# Side-chain replacements in an antibody against a Pseudomonas DUF2511 protein

How do you grip a surface where charged groups, hydrophobic side chains and exposed loop backbone lie side by side? That was the problem posed by this site on a DUF2511 domain-containing protein from Pseudomonas.

The target sequence: MLKEMVGTGLLLAAFALVGCSGQDEGKEVSAKDFGDDWPFTVSSVQLFCEPNPPKAFMKAPDGSFYALNASAKRFAQQRGWLEVKRVLKPSRWIEGVPADYLTISQQAIELCPQS

The starting antibody Fv: VH: EVQLVESGGGLIQPGGSLRLSCVVSGFDIDDSGISWIRQAPGKGLEWVSVIHFVGVTLYADSVKGRFTISRDSSQNTLYLQMNSLRAEDTAVYYCARLYGRNYAWGQGTLVTVSS VL: DIQMTQSPSPLSASVGDRVTITCQASQDVRKFVNWYQQKPGKAPKLLIHDASKLQAGVPSRFSGSGSGTDFTFTISSLQPEDIATYYCQQHLSFPLTFGGGTKVEIK

A model of the two together, with the target as the first chain:
């Protein structure tokens, strides 16, 4: 029930510690809740925030993680976070430009303690 | 807290130039689209220009070829270079984030174009 | 460009009155209409987004409805602090365009 973090229970032995600060289930957000404003090519994601500085990131259904703000992008190689452009829809406003996802990024940032 | 602070307005003669600045705090300007909106005295609101987070720019027809929107990521500052100014450009100029649901406006800077 | 035609302008009402402002788009904008309140000397404040969604912290006496070309903004019981100019704005496509504004005054 309250399982030891078995998926991350191997964490002390391996890469499982990578997600310690954000390893629990993140905040689920989905296309259903956002309608036409949903920016991603996947139907739902889990949002996370790693503080100091606030690094917004998300987990897609396939288990991949994506950086959502400038701070997260700076740590992306170290954390294994992918470029969000890979899962962005086209903008409905501007041809050839990806959809804006700031609303989602901000919701992720809100998961961090606020200064 | 998100803040946008405009400056650079003033009195200028027709044909002159001004550069407006908008200093942004609370988010990285590279993470969102930001617009300039203007309001002539006693009149309504008019969208002027936007820079998308990937750097693509759009302009209202009334300012194309005369105004240039740009940003300096290191200073987290948005600019509007206004050339060949006309009397009808007289307005309070706001910088505004009008993307998604995270709307934010500055308090505006007045540009007066008069002989 | 999409024109937004707003009425009435101006509007006079008494405290406690139901106030209704309408906005008509020159073409179908689906639900992509926002409503702003602007007080003299201040930047506009977003009250309603996407026709009917109330922004956080906005009093429940404000509401919006509509889709397509016809949109309605309502103040159910006008308060003295609601004296302002109200604007509709479409965000279906660039250029973003605003209605001409409705100045709400107390009789």
């Amino acid at each position: 029930m309250l399982k030891e973090m078995v998926g991350t229970g191997l964490l002390l032995a391996a890469f499982a510690l990578v997600g310690c600060s954000g390893q629990d289930e993140g905040k689920e957000v989905s296309a259903k809740d956002f309608g036409d404003d949903w920016p991603f090519t996947v139907s739902s994601v889990q949002l996370f925030c790693e503080p100091n500085p606030p690094k917004a990131f998300m987990k897609a259904p396939d288990g991949s993680f994506y950086a959502l703000n400038a701070s997260a992008k700076r740590f992306a190689q170290q954390r294994g976070w992918l470029e969000v452009k890979r899962v962005l829809k086209p903008s409905r406003w501007i041809e050839g430009v990806p959809a804006d996802y700031l609303t989602i990024s901000q919701q992720a940032i809100e998961l961090c303690p606020q200064s | 807290e998100v803040q946008l602070v405009e400056s650079g307005g003033g009195l200028i003669q027709p044909g002159g130039s001004l550069r407006l600045s908008c200093v942004v705090s609370g988010f990285d300007i590279d993470d969102s689209g930001i617009s300039w909106i203007r309001q002539a005295p006693g009149k309504g609101l008019e969208w002027v220009s936007v820079i998308h987070f990937v750097g693509v720019t759009l302009y209202a027809d009334s300012v194309k070829g005369r105004f240039t929107i740009s940003r300096d990521s290191s200073q987290n500052t948005l600019y509007l270079q206004m050339n060949s100014l006309r009397a009808e450009d007289t307005a309070v100029y706001y910088c505004a984030r009008l993307y998604g649901r995270n709307y934010a406006w500055g308090q505006g800077t007045l540009v007066t174009v008069s002989s | 460009d999409i024109q937004m035609t707003q009425s009435p302008s101006p509007l006079s009402a008494s405290v406690g009155d139901r106030v209704t402002i309408t906005c008509q788009a020159s073409q179908d904008v689906r639900k992509f209409v926002n409503w702003y309140q602007q007080k003299p000397g201040k930047a506009p404040k977003l009250l309603i987004h996407d026709a009917s969604k109330l922004q956080a912290g906005v009093p429940s006496r404000f509401s919006g409805s509509g889709s397509g070309t016809d949109f309605t903004f309502t103040i159910s019981s006008l308060q003295p602090e609601d004296i302002a100019t109200y604007y509709c704005q479409q965000h279906l496509s660039f250029p973003l365009t605003f209605g001409g504004g409705t100045k709400v005054e107390i009789k």

Every structure was a computer model, and every effect on binding was predicted from those models, not measured. HC and LC mark the antibody's heavy and light chains, with numbering sequential along each chain. Each candidate was built from the baseline, the best design so far, and compared with it.

## HC p.Asp28Gly + LC p.Ser93Ala

We begin with HC p.Asp28Gly + LC p.Ser93Ala, which ranked lower and was dropped. In CDR-H1, the aspartate had rested against target Ala70, whereas glycine made no steady contact. LC position 93 only grazed target Trp93 either way. The lost packing may have mattered, but neither replacement was tested alone.

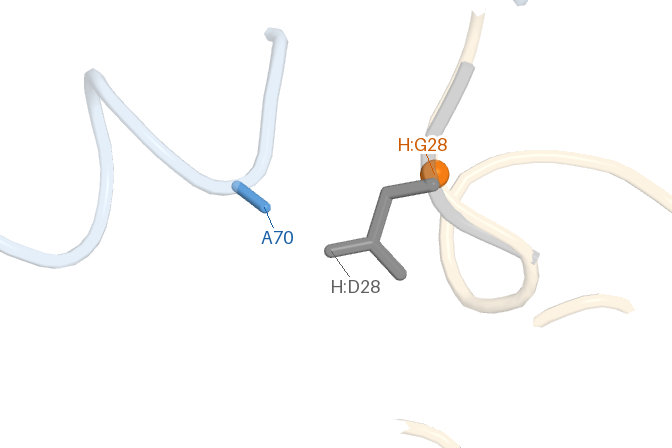
HC p.Asp28Gly beside target Ala70, with the old side chain gray, the new one orange and the target blue. The close-ups each come from a single predicted structure, whose polar contacts are dashed; some don't hold up in repeat predictions, and the text doesn't count them.

## LC p.His91Asn

LC p.His91Asn left the ranking about level, so histidine stayed. This CDR-L3 position kept its backbone hydrogen bonds to target Arg92 and Trp93, and its packing against the latter. The side-chain bond to target Arg92 disappeared, as did a backbone bond from HC Arg101 to target Thr103, apparently at little cost.

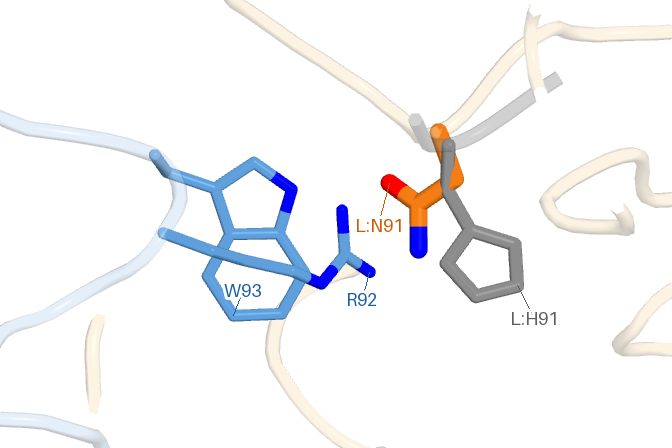
LC p.His91Asn with target Arg92 and Trp93.

## LC p.Ser93Tyr

The calculation strongly disfavored LC p.Ser93Tyr. Serine had scarcely reached target Trp93, and the tyrosine candidate could not be placed reliably. Perhaps this part of CDR-L3 lacked room for a ring.

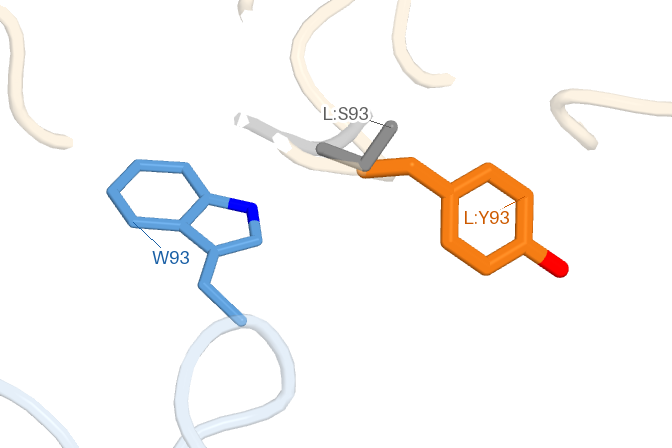
LC p.Ser93Tyr beside target Trp93.

## HC p.Phe53Lys

With HC p.Phe53Lys, the antibody was predicted to bind far worse. The CDR-H2 phenylalanine had lain along target Pro98, Ala99, Asp100 and Tyr101. Lysine gave no trustworthy pose, suggesting that a flexible, charged chain could not stand in for a flat ring.

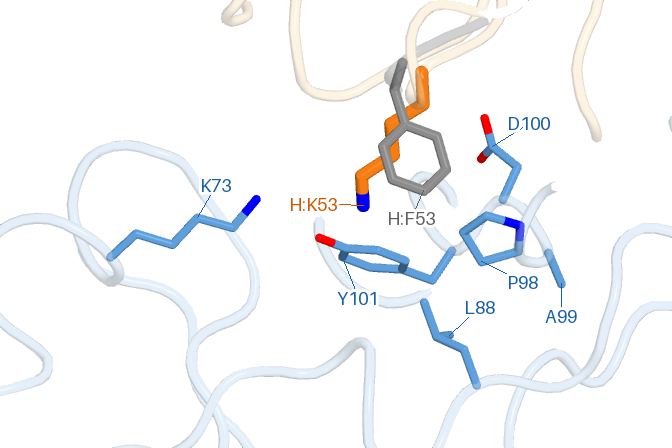
HC p.Phe53Lys, overlaid on the baseline pose, with target Lys73, Leu88 and Pro98 through Tyr101.

## HC p.Phe53Pro

HC p.Phe53Pro ranked far lower, and its binding geometry was uncertain. Proline removed the aromatic face and restricted the backbone, either of which could have unsettled the loop.

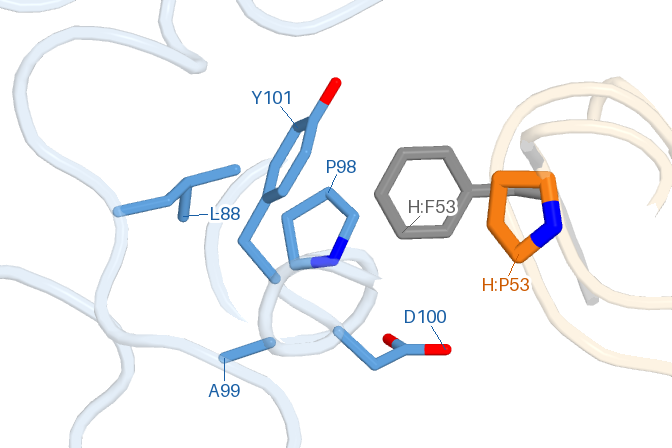
HC p.Phe53Pro with target Leu88 and Pro98 through Tyr101.

## HC p.Asp28Ser + LC p.Leu92Ser

A large predicted loss followed HC p.Asp28Ser + LC p.Leu92Ser. The aspartate had touched target Ala70, and the leucine's backbone had hydrogen-bonded to target Arg92. Serine could in principle keep that bond, but with no dependable pose and both changes made together, the cause remained unclear.

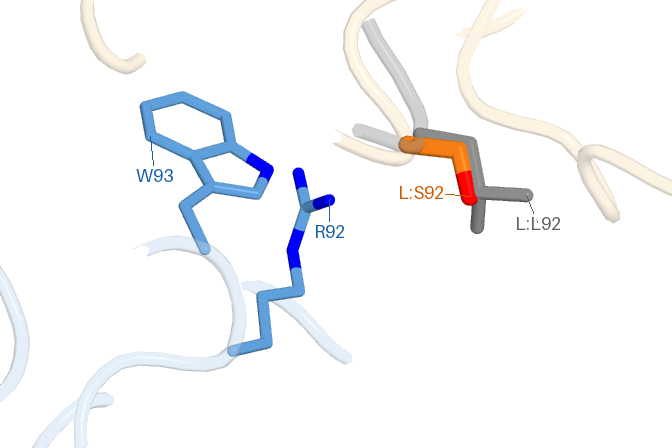
LC p.Leu92Ser with target Arg92 and Trp93.

## HC p.Ser32Tyr

HC p.Ser32Tyr ranked far below the baseline, which was still the starting design. The small CDR-H1 serine had sat against target Leu102. Tyrosine may have crowded that spot, although the model was too uncertain to show it.

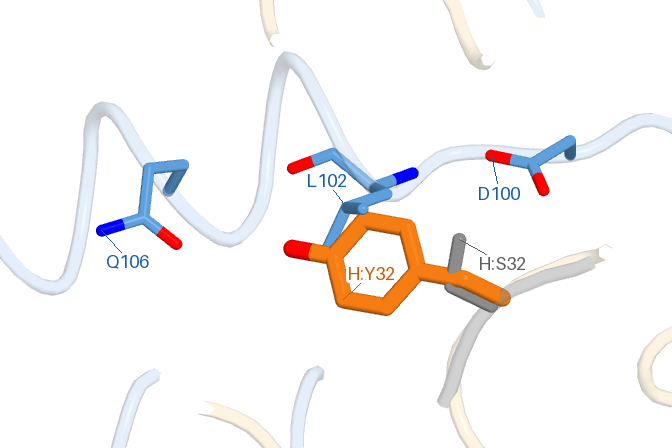
HC p.Ser32Tyr, overlaid on the baseline pose, with target Asp100, Leu102 and Gln106.

## HC p.Asn102Leu

HC p.Asn102Leu brought a predicted gain and was carried forward. In CDR-H3, asparagine had only brushed target Leu102, Thr103 and Gln106. The new side chain packed against target Leu102, while HC Arg101 gained a hydrogen bond to the backbone of target Phe34. Giving a hydrophobic residue a nonpolar partner plausibly helped.

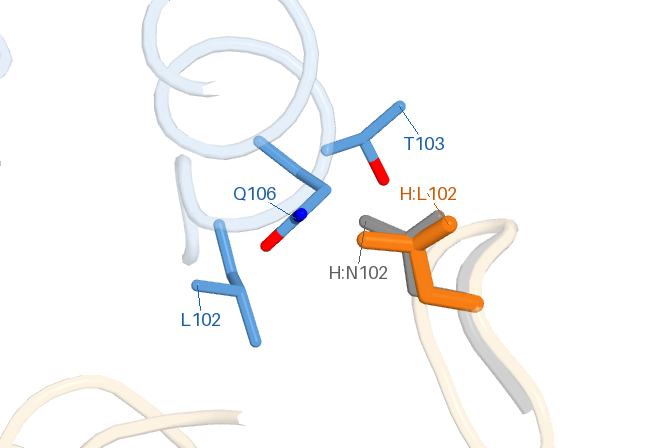
HC p.Asn102Leu with target Leu102, Thr103 and Gln106.

## HC p.Phe53Tyr

Predicted binding hardly moved with HC p.Phe53Tyr, and phenylalanine was kept. Tyrosine still met target Asp100 and Tyr101, but traded contact with target Pro98 for packing on target Ala99 and a hydrogen bond to its backbone. Retaining the ring probably made that exchange tolerable.

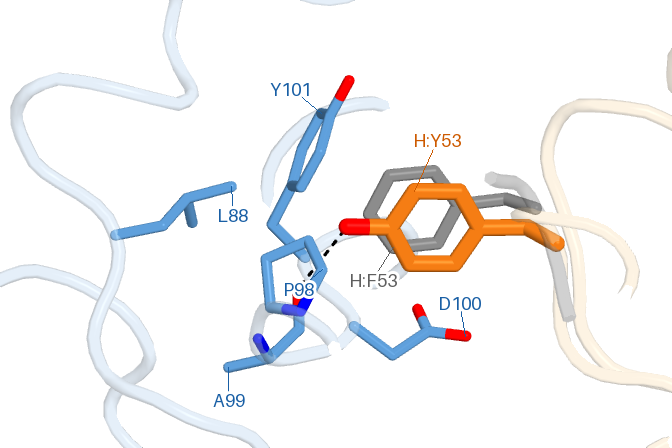
HC p.Phe53Tyr with target Leu88 and Pro98 through Tyr101.

## HC p.Phe53Ser

HC p.Phe53Ser was heavily disfavored by the calculation. No convincing pose emerged, presumably because serine was too small to cover target Pro98, Asp100 and Tyr101 as the ring had.

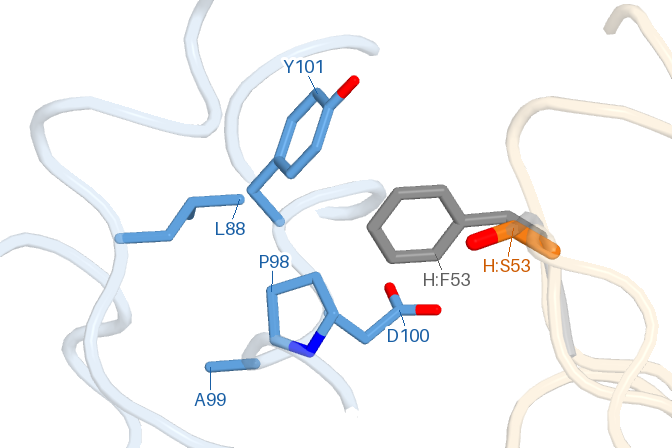
HC p.Phe53Ser with target Leu88 and Pro98 through Tyr101.

## LC p.Lys31Arg

The LC p.Lys31Arg candidate roughly tied with the baseline and was set aside. The CDR-L1 lysine had formed a salt bridge with target Asp36, which arginine only skimmed. Perhaps the bridge contributed little, or a nearby positive charge was enough.

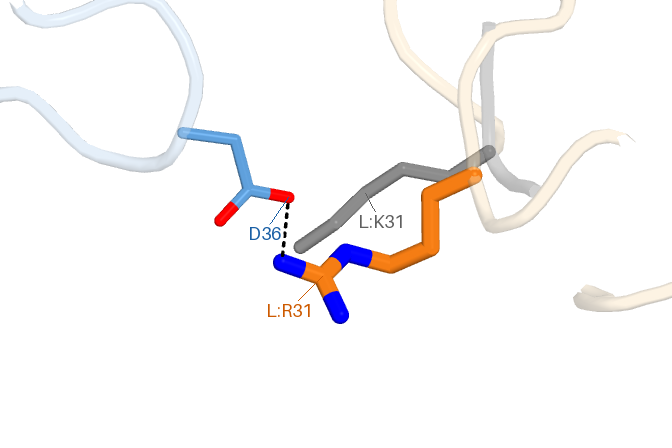
LC p.Lys31Arg beside target Asp36.

## HC p.Tyr99Met

HC p.Tyr99Met ranked higher and entered the baseline. The CDR-H3 tyrosine had leaned on target Trp93, and methionine reached target Asp100 as well. Its flexibility may have let the interface resettle: HC Val56 met target Ile94, HC Leu98 met target Leu102, and LC Lys53 hydrogen-bonded to the backbone of target Phe34. Meanwhile, HC Ser32 loosened from target Leu102, and HC Arg101 from target Phe34.

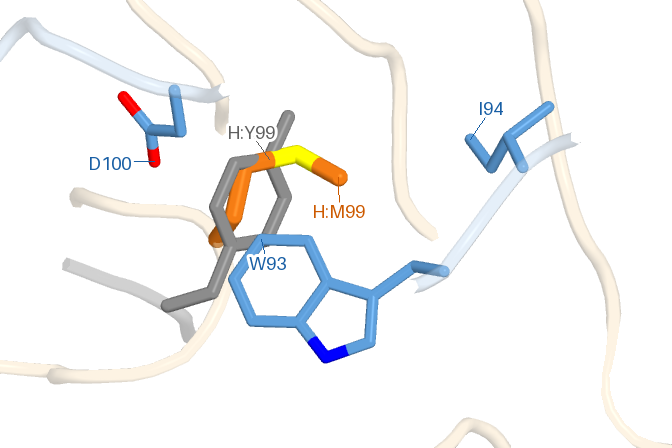
HC p.Tyr99Met with target Trp93, Ile94 and Asp100.

## HC p.Ser32Ala + p.Phe53Trp

The candidate carrying HC p.Ser32Ala + p.Phe53Trp was predicted to bind better, and both replacements were kept. In the baseline, phenylalanine had contacted target Tyr101 and Leu102. Tryptophan spread across target Lys85, Leu88, Pro98, Asp100 and Tyr101, and hydrogen-bonded to the backbone of target Ala99.

Alanine, like serine, made only glancing contact. Nearby, however, HC Gly26 and HC Gly33 gained backbone hydrogen bonds to target Gln106 and Asp100 respectively, and HC Phe27 met target Leu102. Some packing elsewhere was lost, including that of HC Leu98. The broader ring, a repositioned CDR-H1 or both could explain the result.

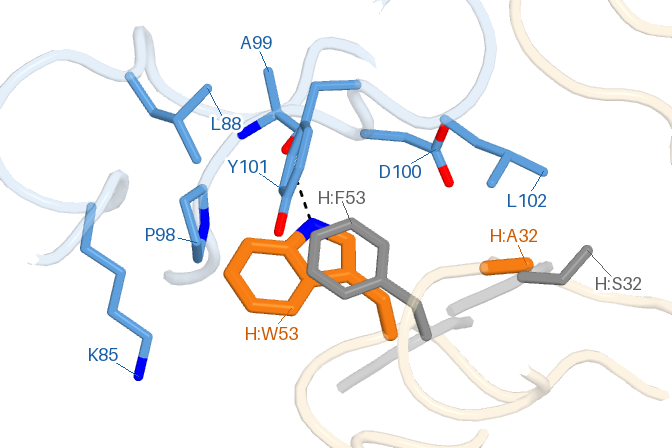
HC p.Ser32Ala + p.Phe53Trp with target Lys85, Leu88 and Pro98 through Leu102.

## HC p.Phe27Trp

HC p.Phe27Trp made no clear difference to the ranking and was not adopted. The larger CDR-H1 ring kept contact with target Leu102 and added target Gln106, so extra contact alone did not ensure a predicted gain.

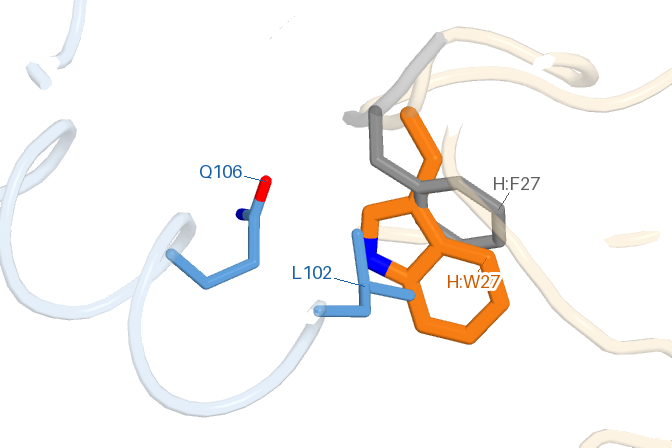
HC p.Phe27Trp with target Leu102 and Gln106.

## HC p.His52Lys + p.Met99Ala

HC p.His52Lys + p.Met99Ala produced a steep predicted loss and was discarded. Histidine had nestled against target Ile94, Val97 and Pro98, hydrogen-bonding to the proline's backbone, while methionine had covered target Trp93 and Asp100. The candidate had no reliable pose. Charge beside a hydrophobic patch, lost packing or both might have been responsible.

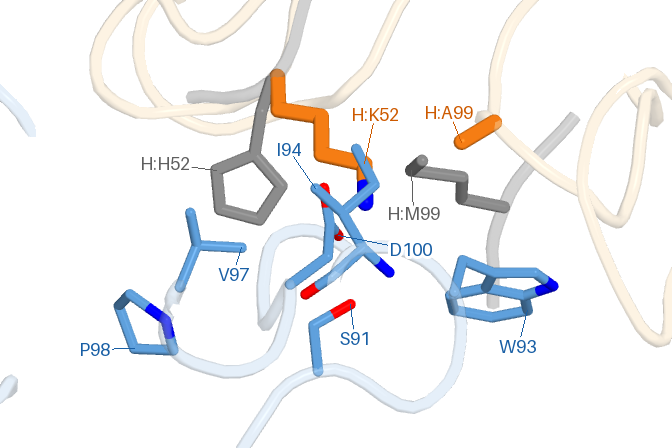
HC p.His52Lys + p.Met99Ala, overlaid on the baseline pose, with target Trp93, Ile94, Val97, Pro98 and Asp100.

## HC p.Ser32Ala + p.Phe53Trp + p.Tyr99Met + p.Asn102Leu

The best design overall combined these replacements with an unchanged LC. It ranked far higher than the start, and its interface was modelled with confidence.

Its sequence: VH: EVQLVESGGGLIQPGGSLRLSCVVSGFDIDDAGISWIRQAPGKGLEWVSVIHWVGVTLYADSVKGRFTISRDSSQNTLYLQMNSLRAEDTAVYYCARLMGRLYAWGQGTLVTVSS VL: DIQMTQSPSPLSASVGDRVTITCQASQDVRKFVNWYQQKPGKAPKLLIHDASKLQAGVPSRFSGSGSGTDFTFTISSLQPEDIATYYCQQHLSFPLTFGGGTKVEIK

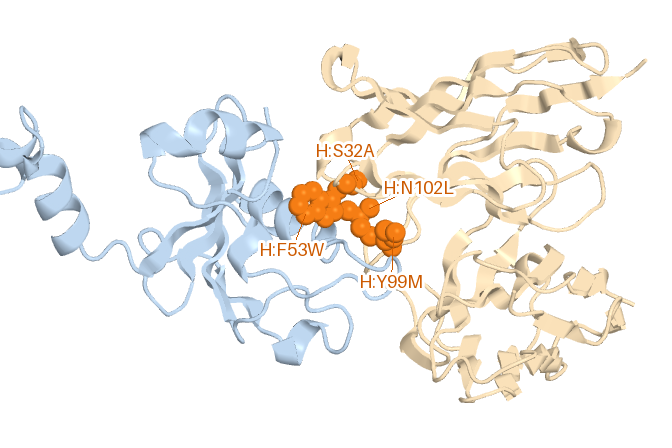
The final complex, with the target pale blue, the antibody pale orange and the replaced side chains as orange spheres.

So what did this target want? The predictions favored an aromatic ring at HC 53, best as tryptophan alongside a small alanine at HC 32. They also favored methionine at HC 99 against target Trp93, and leucine at HC 102 against target Leu102.

Around these, HC His52 and its aliphatic neighbors covered target Ile94, Val97 and Pro98, while the backbone at LC 91 held target Arg92 and Trp93. HC Asp31, HC Arg97 and HC Arg101 formed salt bridges with target Lys73, Asp100 and Asp37 respectively, though those positions were never varied.

The calculation disfavored lysine, proline or serine at HC 53, and tyrosine at HC 32 or LC 93. Replacing HC Asp28, HC His52 or LC Leu92 also looked risky, but that evidence came only from paired replacements.